Researcher: The target is a bacterial DUF2442 domain-containing protein, possibly a single domain of it, with this sequence: MEKVLEAIPMEAYRIRVRLESGLEGIFDMSPYLNGPAFHELKDPVYFKQVRPEGCGITWPHEQDISADTILCDILATQAEGVLSKKSQDR

The starting design is a 91-residue minibinder: GKIIAIAELEVNGVKITVKFEFDEDNPERRVTVTLPDGSTLEIRAKLYLYPKDGKLYIRIFVRDKDGNTSFFLGIKENDNFVFSLIVIVKN

Folding the sequences together gives this model.
């Protein structure tokens, strides 16, 4: 299990995250906001109260996102750059 | 149903092949691979539906004996997942 060391809220429902492994990235929360579990996060003042908690991030009313979900999203975003550059290079 | 992926990975110059069988209810797998020199790789894989494009990905961590972590991402091409090294984080 990987711990979240930093979670810094940004504009447009994004969060800068640093993981225990040293991986850093920007996690986009906006695709998750339409579900009832995360509806409250649409309030920008409440969204900014995100904090690291163990192997994830959390908000005061116990909305949680796992570090593993955050990591997958960051890797998928980075892969778009890698795959478009080198898809044909052995 | 199950999703089966065969990952051909290269870690520290060593090629390995790992088979993952993911369950609909359990999208994570962990495997330890012993290399010819007796050292081990700790491998974690997760099936991930990427919300931005709606495509199914497999992310793989490989942690070597020195604590370095290689991150691979697999994207389905035709009938098979194709894995690429995305980043290495040195410990």
């Amino acid at each position: 299990m990987e711990k979240v060391l930093e979670a810094i809220p940004m504009e447009a429902y994004r969060i800068r995250v640093r993981l225990e492994s040293g991986l850093e990235g920007i996690f986009d929360m906006s695709p998750y906001l339409n579900g009832p579990a995360f509806h409250e996060l649409k309030d920008p003042v409440y969204f900014k109260q995100v904090r690291p908690e163990g192997c994830g991030i959390t908000w005061p009313h116990e909305q949680d996102i796992s570090a593993d979900t955050i990591l997958c999203d960051i890797l998928a975003t980075q892969a778009e750059g890698v795959l478009s550059k080198k898809s044909q290079d052995r | 149903g199950k999703i089966i992926a065969i990952a051909e990975l290269e870690v520290n110059g060593v090629k390995i092949t790992v088979k993952f069988e993911f369950d609909e209810d359990n999208p994570e797998r962990r495997v330890t691979v012993t290399l010819p020199d007796g050292s081990t790789l700790e491998i974690r894989a997760k099936l991930y539906l990427y919300p931005k494009d709606g495509k199914l990905y497999i992310r793989i961590f490989v942690r070597d004996k020195d604590g370095n972590t290689s991150f691979f991402l697999g994207i389905k091409e035709n009938d098979n997942f194709v894995f690429s090294l995305i980043v290495i984080v040195k410990n």

How does it sit on the target?

Modeller: It lays its strands across the target's helical stretch from Asp68 to Ala79. Binder Lys46 and Arg59 form salt bridges with target Asp68, while binder Tyr48 and Tyr50 lie against target Asp73. Binder Phe71, Leu73 and Ile86 cover a hydrophobic patch around target Leu75. The structures and the effects on binding all come from computer modelling, with nothing measured.

Researcher: The first candidate carries the binder mutations K46D and R59K. Both old residues pair with target Asp68, and the arginine also touches Cys72. What happens?

Modeller: Predicted affinity is lower, so the start remains the working design. No reliable pose emerges. An aspartate might repel target Asp68, but the two mutations cannot be judged separately.

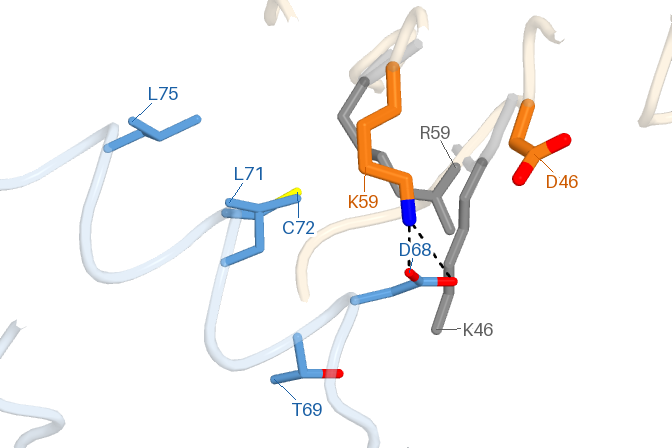
K46D and R59K, with old side chains in gray, new ones in orange, and target Asp68, Thr69, Leu71, Cys72 and Leu75 in blue. Each close-up shows one of several predicted models, with close polar atoms joined by dashes; the discussion ignores those that don't recur across predictions.

Researcher: What about Y48V? The tyrosine rests on target Cys72 and Asp73, hydrogen bonding to the latter.

Modeller: This candidate is expected to be a weaker binder and is dropped. Its placement is uncertain, so I can only suggest that the tyrosine's contacts matter in this setting.

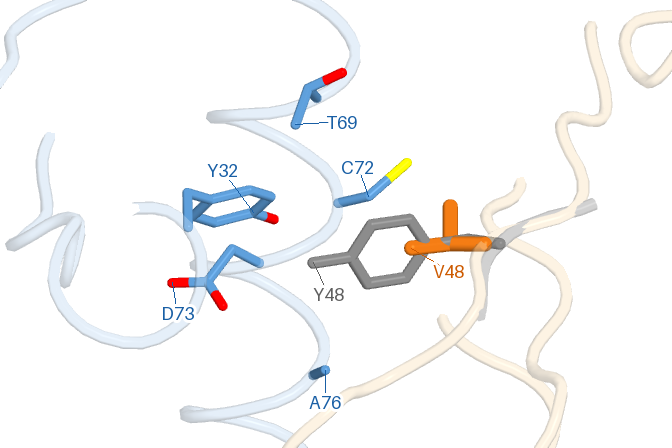
Y48V laid onto the earlier design's pose, beside target Tyr32, Cys72 and Asp73.

Researcher: R59V replaces the arginine that pairs with target Asp68 and touches Cys72. How does it fare?

Modeller: Predicted affinity is higher, and R59V enters the working design. Valine gives up the salt bridge but still meets target Cys72. With target Leu71 and Leu75 nearby, a compact hydrophobic residue probably suits this spot better than a long, charged one.

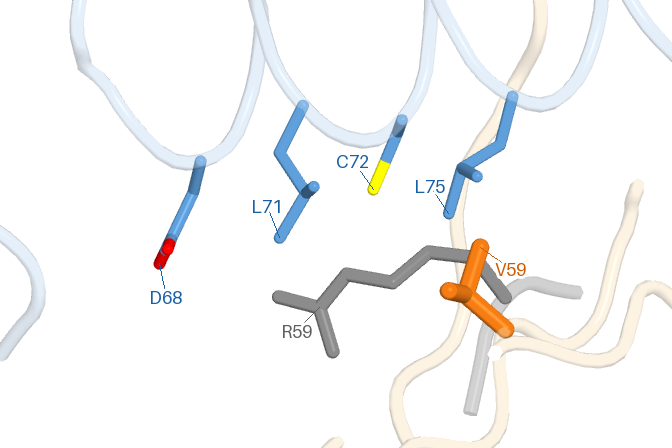
R59V among target Asp68, Leu71, Cys72 and Leu75.

Researcher: And V89I, where the valine lies against target Gly22 and Leu23?

Modeller: Predicted affinity is about the same, so valine stays. Isoleucine touches the same residues, and its extra carbon apparently adds little.

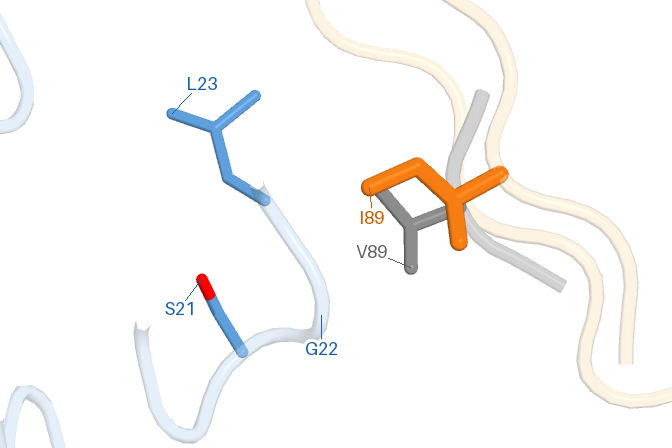
V89I beside target Ser21, Gly22 and Leu23.

Researcher: I86V shortens a side chain that touches target Leu75 and Ala79. Does that matter?

Modeller: The candidate is expected to bind about equally well and is not adopted. Valine reaches only target Leu75, while binder Lys52 gains contact with target Asp28. Reaching target Ala79 seems dispensable.

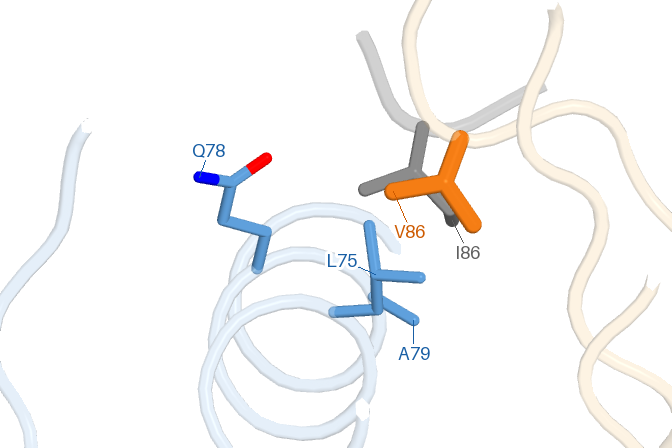
I86V facing target Leu75, Gln78 and Ala79.

Researcher: Next come K46N and Y50K together. The old lysine pairs with target Asp68; the tyrosine touches target Asp73 and Ala76 and hydrogen bonds to Thr77 and Glu80.

Modeller: Predicted affinity hardly moves, and neither is kept. Binder Asn46 meets target Cys72, and binder Lys50 forms a salt bridge with target Asp73 and a hydrogen bond to Thr77. Binder Arg44 takes over pairing with target Asp68, while binder Val89 loses target Leu23. Gains and losses may cancel.

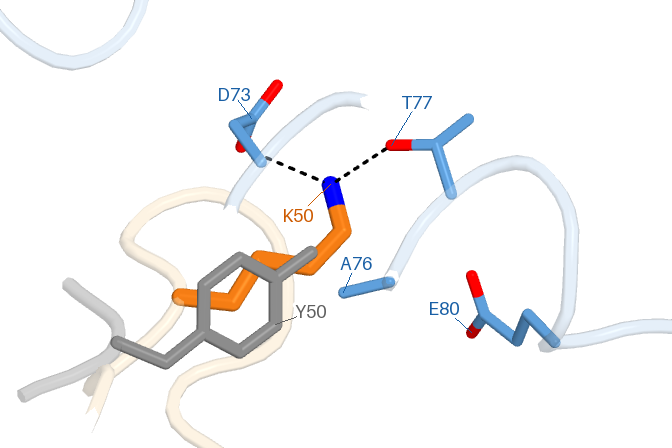
Y50K, one of the pair, near target Asp73, Ala76, Thr77 and Glu80.

Researcher: What if I86S puts a small polar residue where isoleucine meets target Leu75 and Ala79?

Modeller: Expected binding is similar, and isoleucine stays. Serine makes no lasting contact, though binder Arg44, Tyr48 and Lys52 pick up target Asp68, Tyr32 and Asp28, respectively. Either these compensate or the isoleucine side chain contributes little.

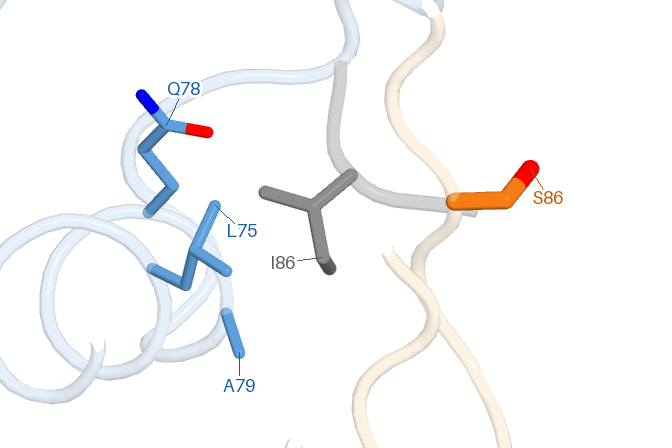
I86S with target Leu75, Gln78 and Ala79.

Researcher: Binder Val87 only grazes target Leu23, Leu75 and Gln78. What does V87H do?

Modeller: It leaves predicted affinity essentially unchanged and is set aside. Histidine settles against target Leu23, perhaps too peripherally to count.

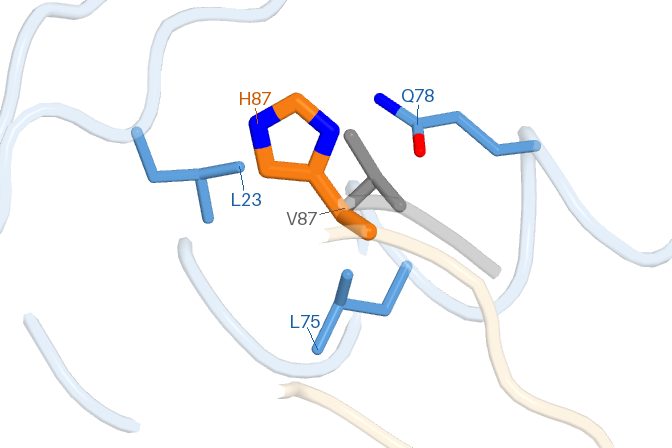
V87H near target Leu23, Leu75 and Gln78.

Researcher: Y48V now appears alongside binder Val59. Here the tyrosine touches target Cys72 and Asp73 without the hydrogen bond. What is the result?

Modeller: This is expected to be a much stronger binder, and it becomes the working design. Binder Val48 sits against target Asp68 and Cys72. Binder Tyr50 gains target Cys72 and moves a hydrogen bond from target Glu80 to Asp73, while binder Pro51 reaches target Thr69. The same mutation lowered predicted affinity alongside binder Arg59, so its effect depends on that position. Two small side chains together may let the sheet settle closer to the helix.

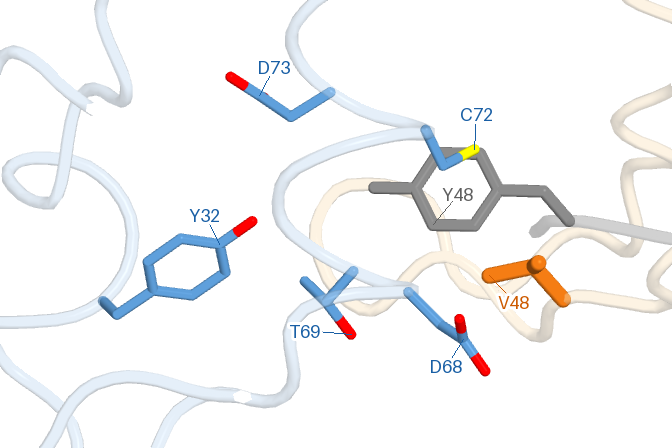
Y48V with target Tyr32, Asp68, Thr69, Cys72 and Asp73.

Researcher: How about Y50K alone? That tyrosine now covers target Cys72 and hydrogen bonds to Asp73.

Modeller: Predicted affinity is lower, so tyrosine stays. Lysine touches both residues, and it and binder Lys52 each form a salt bridge with target Asp73. The backbone of binder Lys52 loses its hydrogen bond to target Tyr32. Possibly the added charge pairing cannot repay the cost of partly burying a lysine.

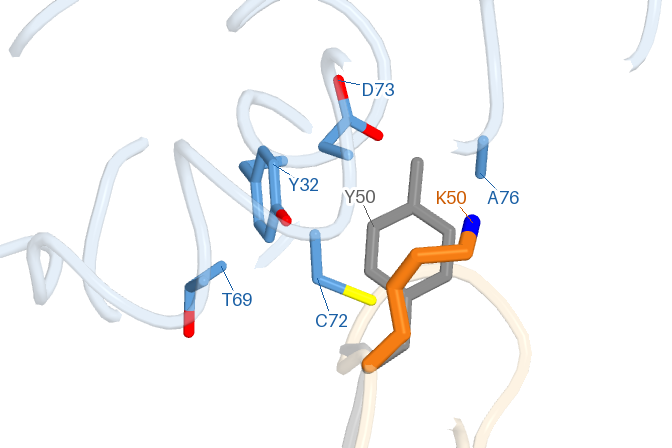
Y50K beside target Tyr32, Cys72 and Asp73.

Researcher: Consider V59L with L73N. The valine contacts target Leu71, Cys72 and Leu75, and the old leucine contacts target Leu75 and Ala76.

Modeller: The pair is expected to make a weaker binder and is not kept. Binder Leu59 holds target Leu71 and Cys72 but loses Leu75, and binder Asn73 only brushes the leucine's former partners. A polar amide probably suits this hydrophobic patch poorly, though either mutation could be responsible.

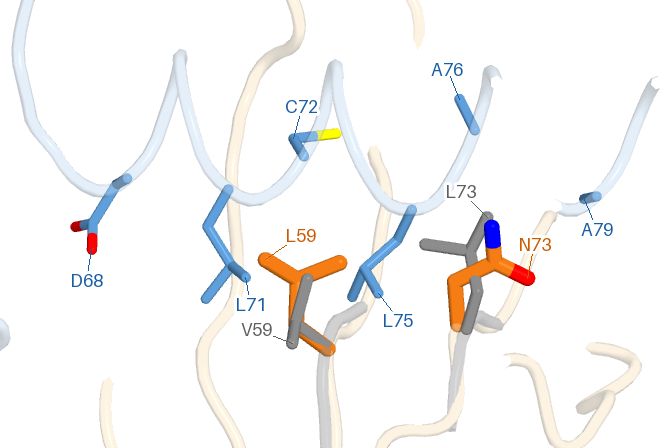
V59L and L73N along target Leu71, Cys72, Leu75 and Ala76.

Researcher: Binder Tyr57 leans on target Cys72. What follows from Y57I?

Modeller: Predicted affinity is far lower, and tyrosine remains. Isoleucine still touches target Cys72, but binder Val59 no longer does, and binder Lys52 loses its backbone bond to target Tyr32. The ring may support the packing around it.

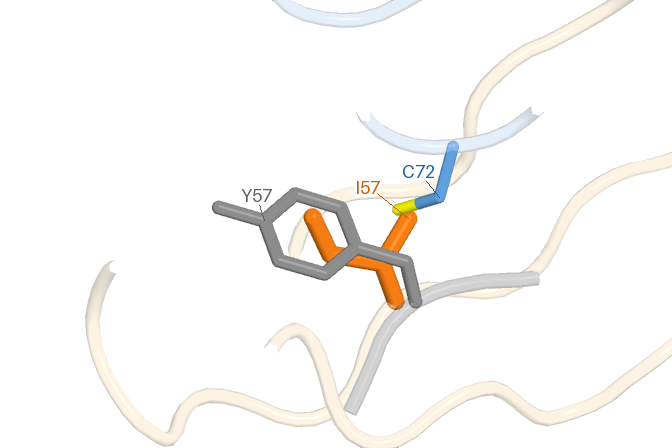
Y57I next to target Cys72.

Researcher: And K46R with V89L? The lysine pairs with target Asp68, and the valine meets target Gly22 and Leu23.

Modeller: There is no real change in predicted affinity, so neither is carried forward. Arginine keeps the salt bridge and adds contact with target Met1, while leucine keeps the valine's partners. Both seem to do much the same job as before.

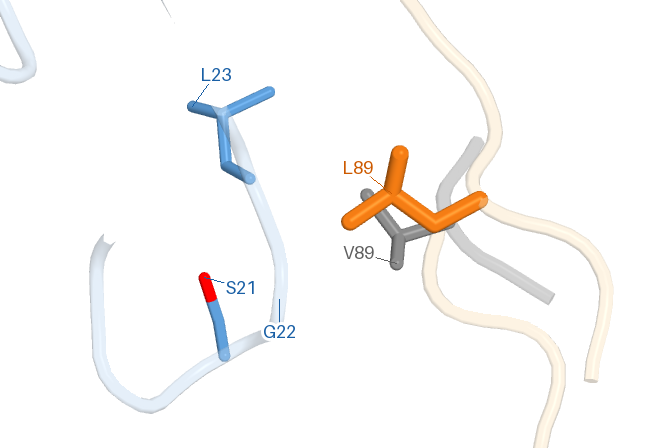
V89L, one of the pair, beside target Ser21, Gly22 and Leu23.

Researcher: Y50I replaces the tyrosine lying on target Cys72 and hydrogen bonding to Asp73. How does that compare?

Modeller: It is expected to be a weaker binder, leaving the working design as it is. Isoleucine touches target Thr69 and Cys72 but not Asp73, which pairs with binder Lys52. Binder Pro51 loses target Thr69, and binder Val59 loses target Leu71. A side chain that branches close to the backbone may fit awkwardly here.

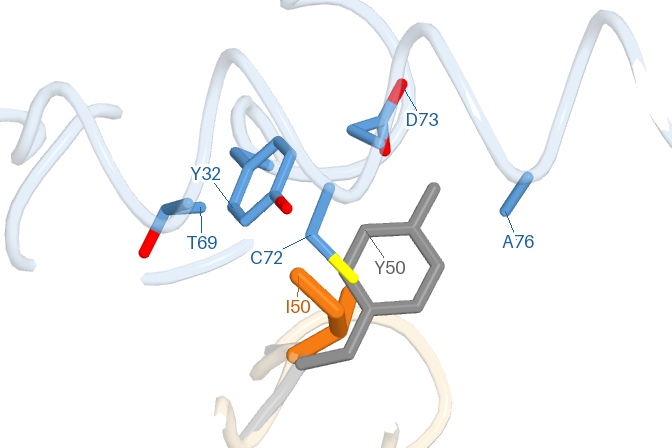
Y50I among target Thr69, Cys72 and Asp73.

Researcher: What about F71S? The phenylalanine touches target Ser21, Leu23, Leu71 and Leu75.

Modeller: Much lower affinity is predicted, so phenylalanine stays. Serine retains only target Leu75. Binder Val59 also loses target Cys72, and binder Val89 loses target Leu23. The ring likely anchors the interface by spanning leucines from the target's strand and helix.

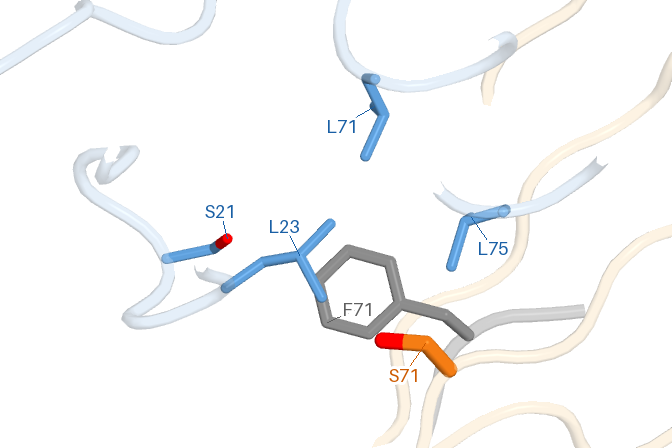
F71S facing target Ser21, Leu23, Leu71 and Leu75.

Researcher: Another candidate combines Y50L and F61I. The tyrosine has its contacts with target Cys72 and Asp73, and the phenylalanine rests on target Leu71.

Modeller: Predicted affinity is higher, and both join the working design. Binder Leu50 keeps both partners without the hydrogen bond, while binder Ile61 just skims target Glu2 and Leu71. Binder Tyr57 gains target Ala76. Binder Lys52 pairs with target Asp73 and loses its backbone bond to target Tyr32, but that also occurs with Y50K alone and Y50I, so it cannot by itself explain the gain. Leucine may simply fit better, though neither mutation can be credited separately.

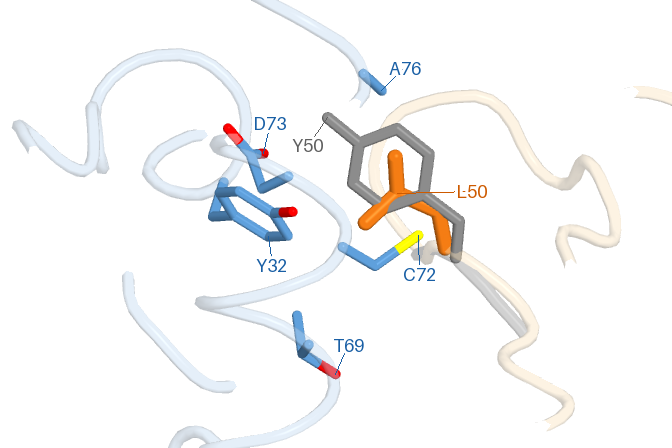
Y50L, one of the pair, near target Tyr32, Cys72 and Asp73.

Researcher: Binder Ile86 now touches target Leu75, Gln78 and Ala79. What does I86P do?

Modeller: The expectation is a weaker binder, so it is dropped. Proline has no stable contact, although binder Val87 and Val89 pick up target Leu75 and Leu23, respectively. Serine loses contact here without a predicted penalty in an earlier design, which points to the backbone: proline lacks an amide hydrogen and may distort the strand.

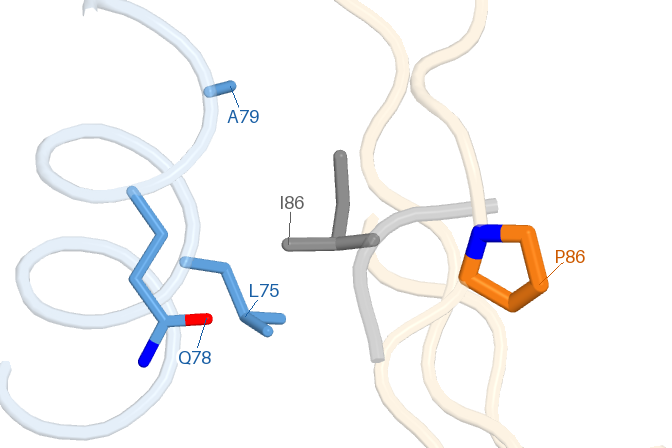
I86P opposite target Leu75, Gln78 and Ala79.

Researcher: Y57F removes the hydroxyl from the tyrosine on target Cys72 and Ala76. What is the effect?

Modeller: Predicted affinity holds level, and tyrosine is retained. Phenylalanine keeps both contacts. Set beside Y57I, this suggests that the ring matters more than the hydroxyl.

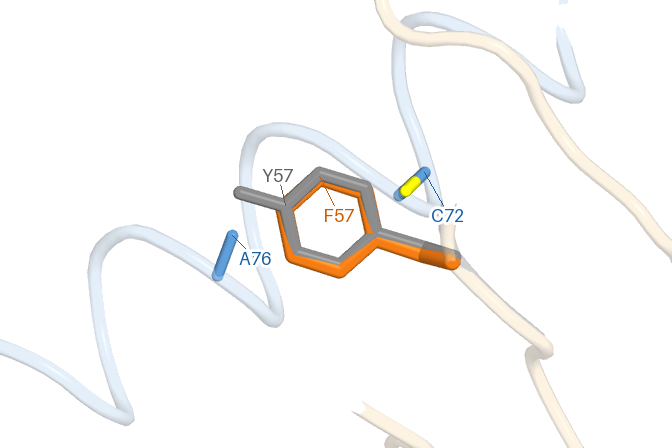
Y57F against target Cys72 and Ala76.

Researcher: And I6T, in the binder's first strand, where isoleucine has no persistent contact with the target?

Modeller: It is expected to be a comparable binder and is not adopted. Threonine does not engage the target either, which probably explains the result.

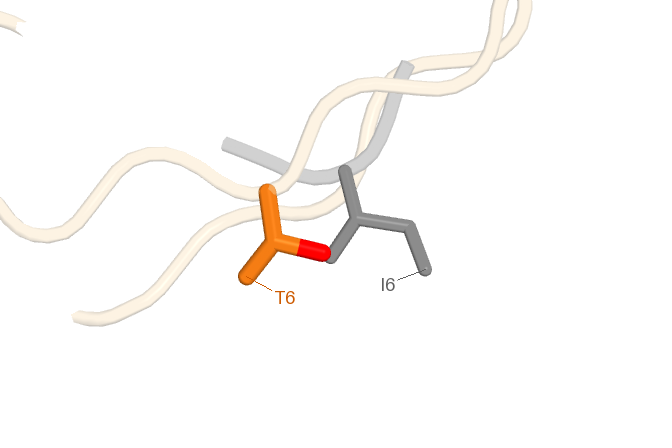
I6T, with no target residue close enough to be drawn.

Researcher: Which design is best overall?

Modeller: The one carrying Y48V, Y50L, R59V and F61I. Its predicted affinity is far higher than the start's, and its interface is modelled with confidence. Its sequence is: GKIIAIAELEVNGVKITVKFEFDEDNPERRVTVTLPDGSTLEIRAKLVLLPKDGKLYIVIIVRDKDGNTSFFLGIKENDNFVFSLIVIVKN

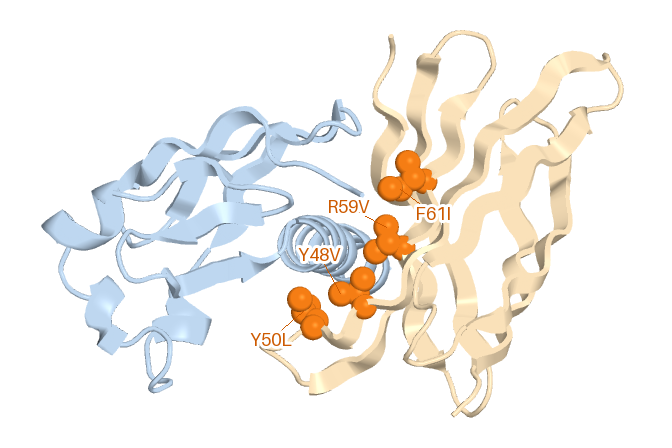
The whole final complex, with the target in pale blue, the binder in pale orange and the side chains that differ from the start as orange spheres.

Researcher: So what does this target want from a binder?

Modeller: The predictions favor a close-fitting hydrophobic face over target Leu71, Cys72 and Leu75. On the binder, that means small valines at 48 and 59 together, an aromatic ring at 57, and Phe71 reaching across to target Leu23. Binder Leu50 with Ile61 is favored as a pair, and binder Leu73 is probably best left hydrophobic. Around this core, binder Lys46 and Lys52 offer positive charge to target Asp68 and Asp73, while binder positions 86, 87 and 89 tolerate some variation.

The predictions argue against removing the binder's rings at 57 or 71, keeping arginine at 59, placing lysine or isoleucine at 50 once both valines are present, and putting proline in the strand at 86. An acidic residue facing target Asp68 is also suspect, though that evidence comes from a double mutation.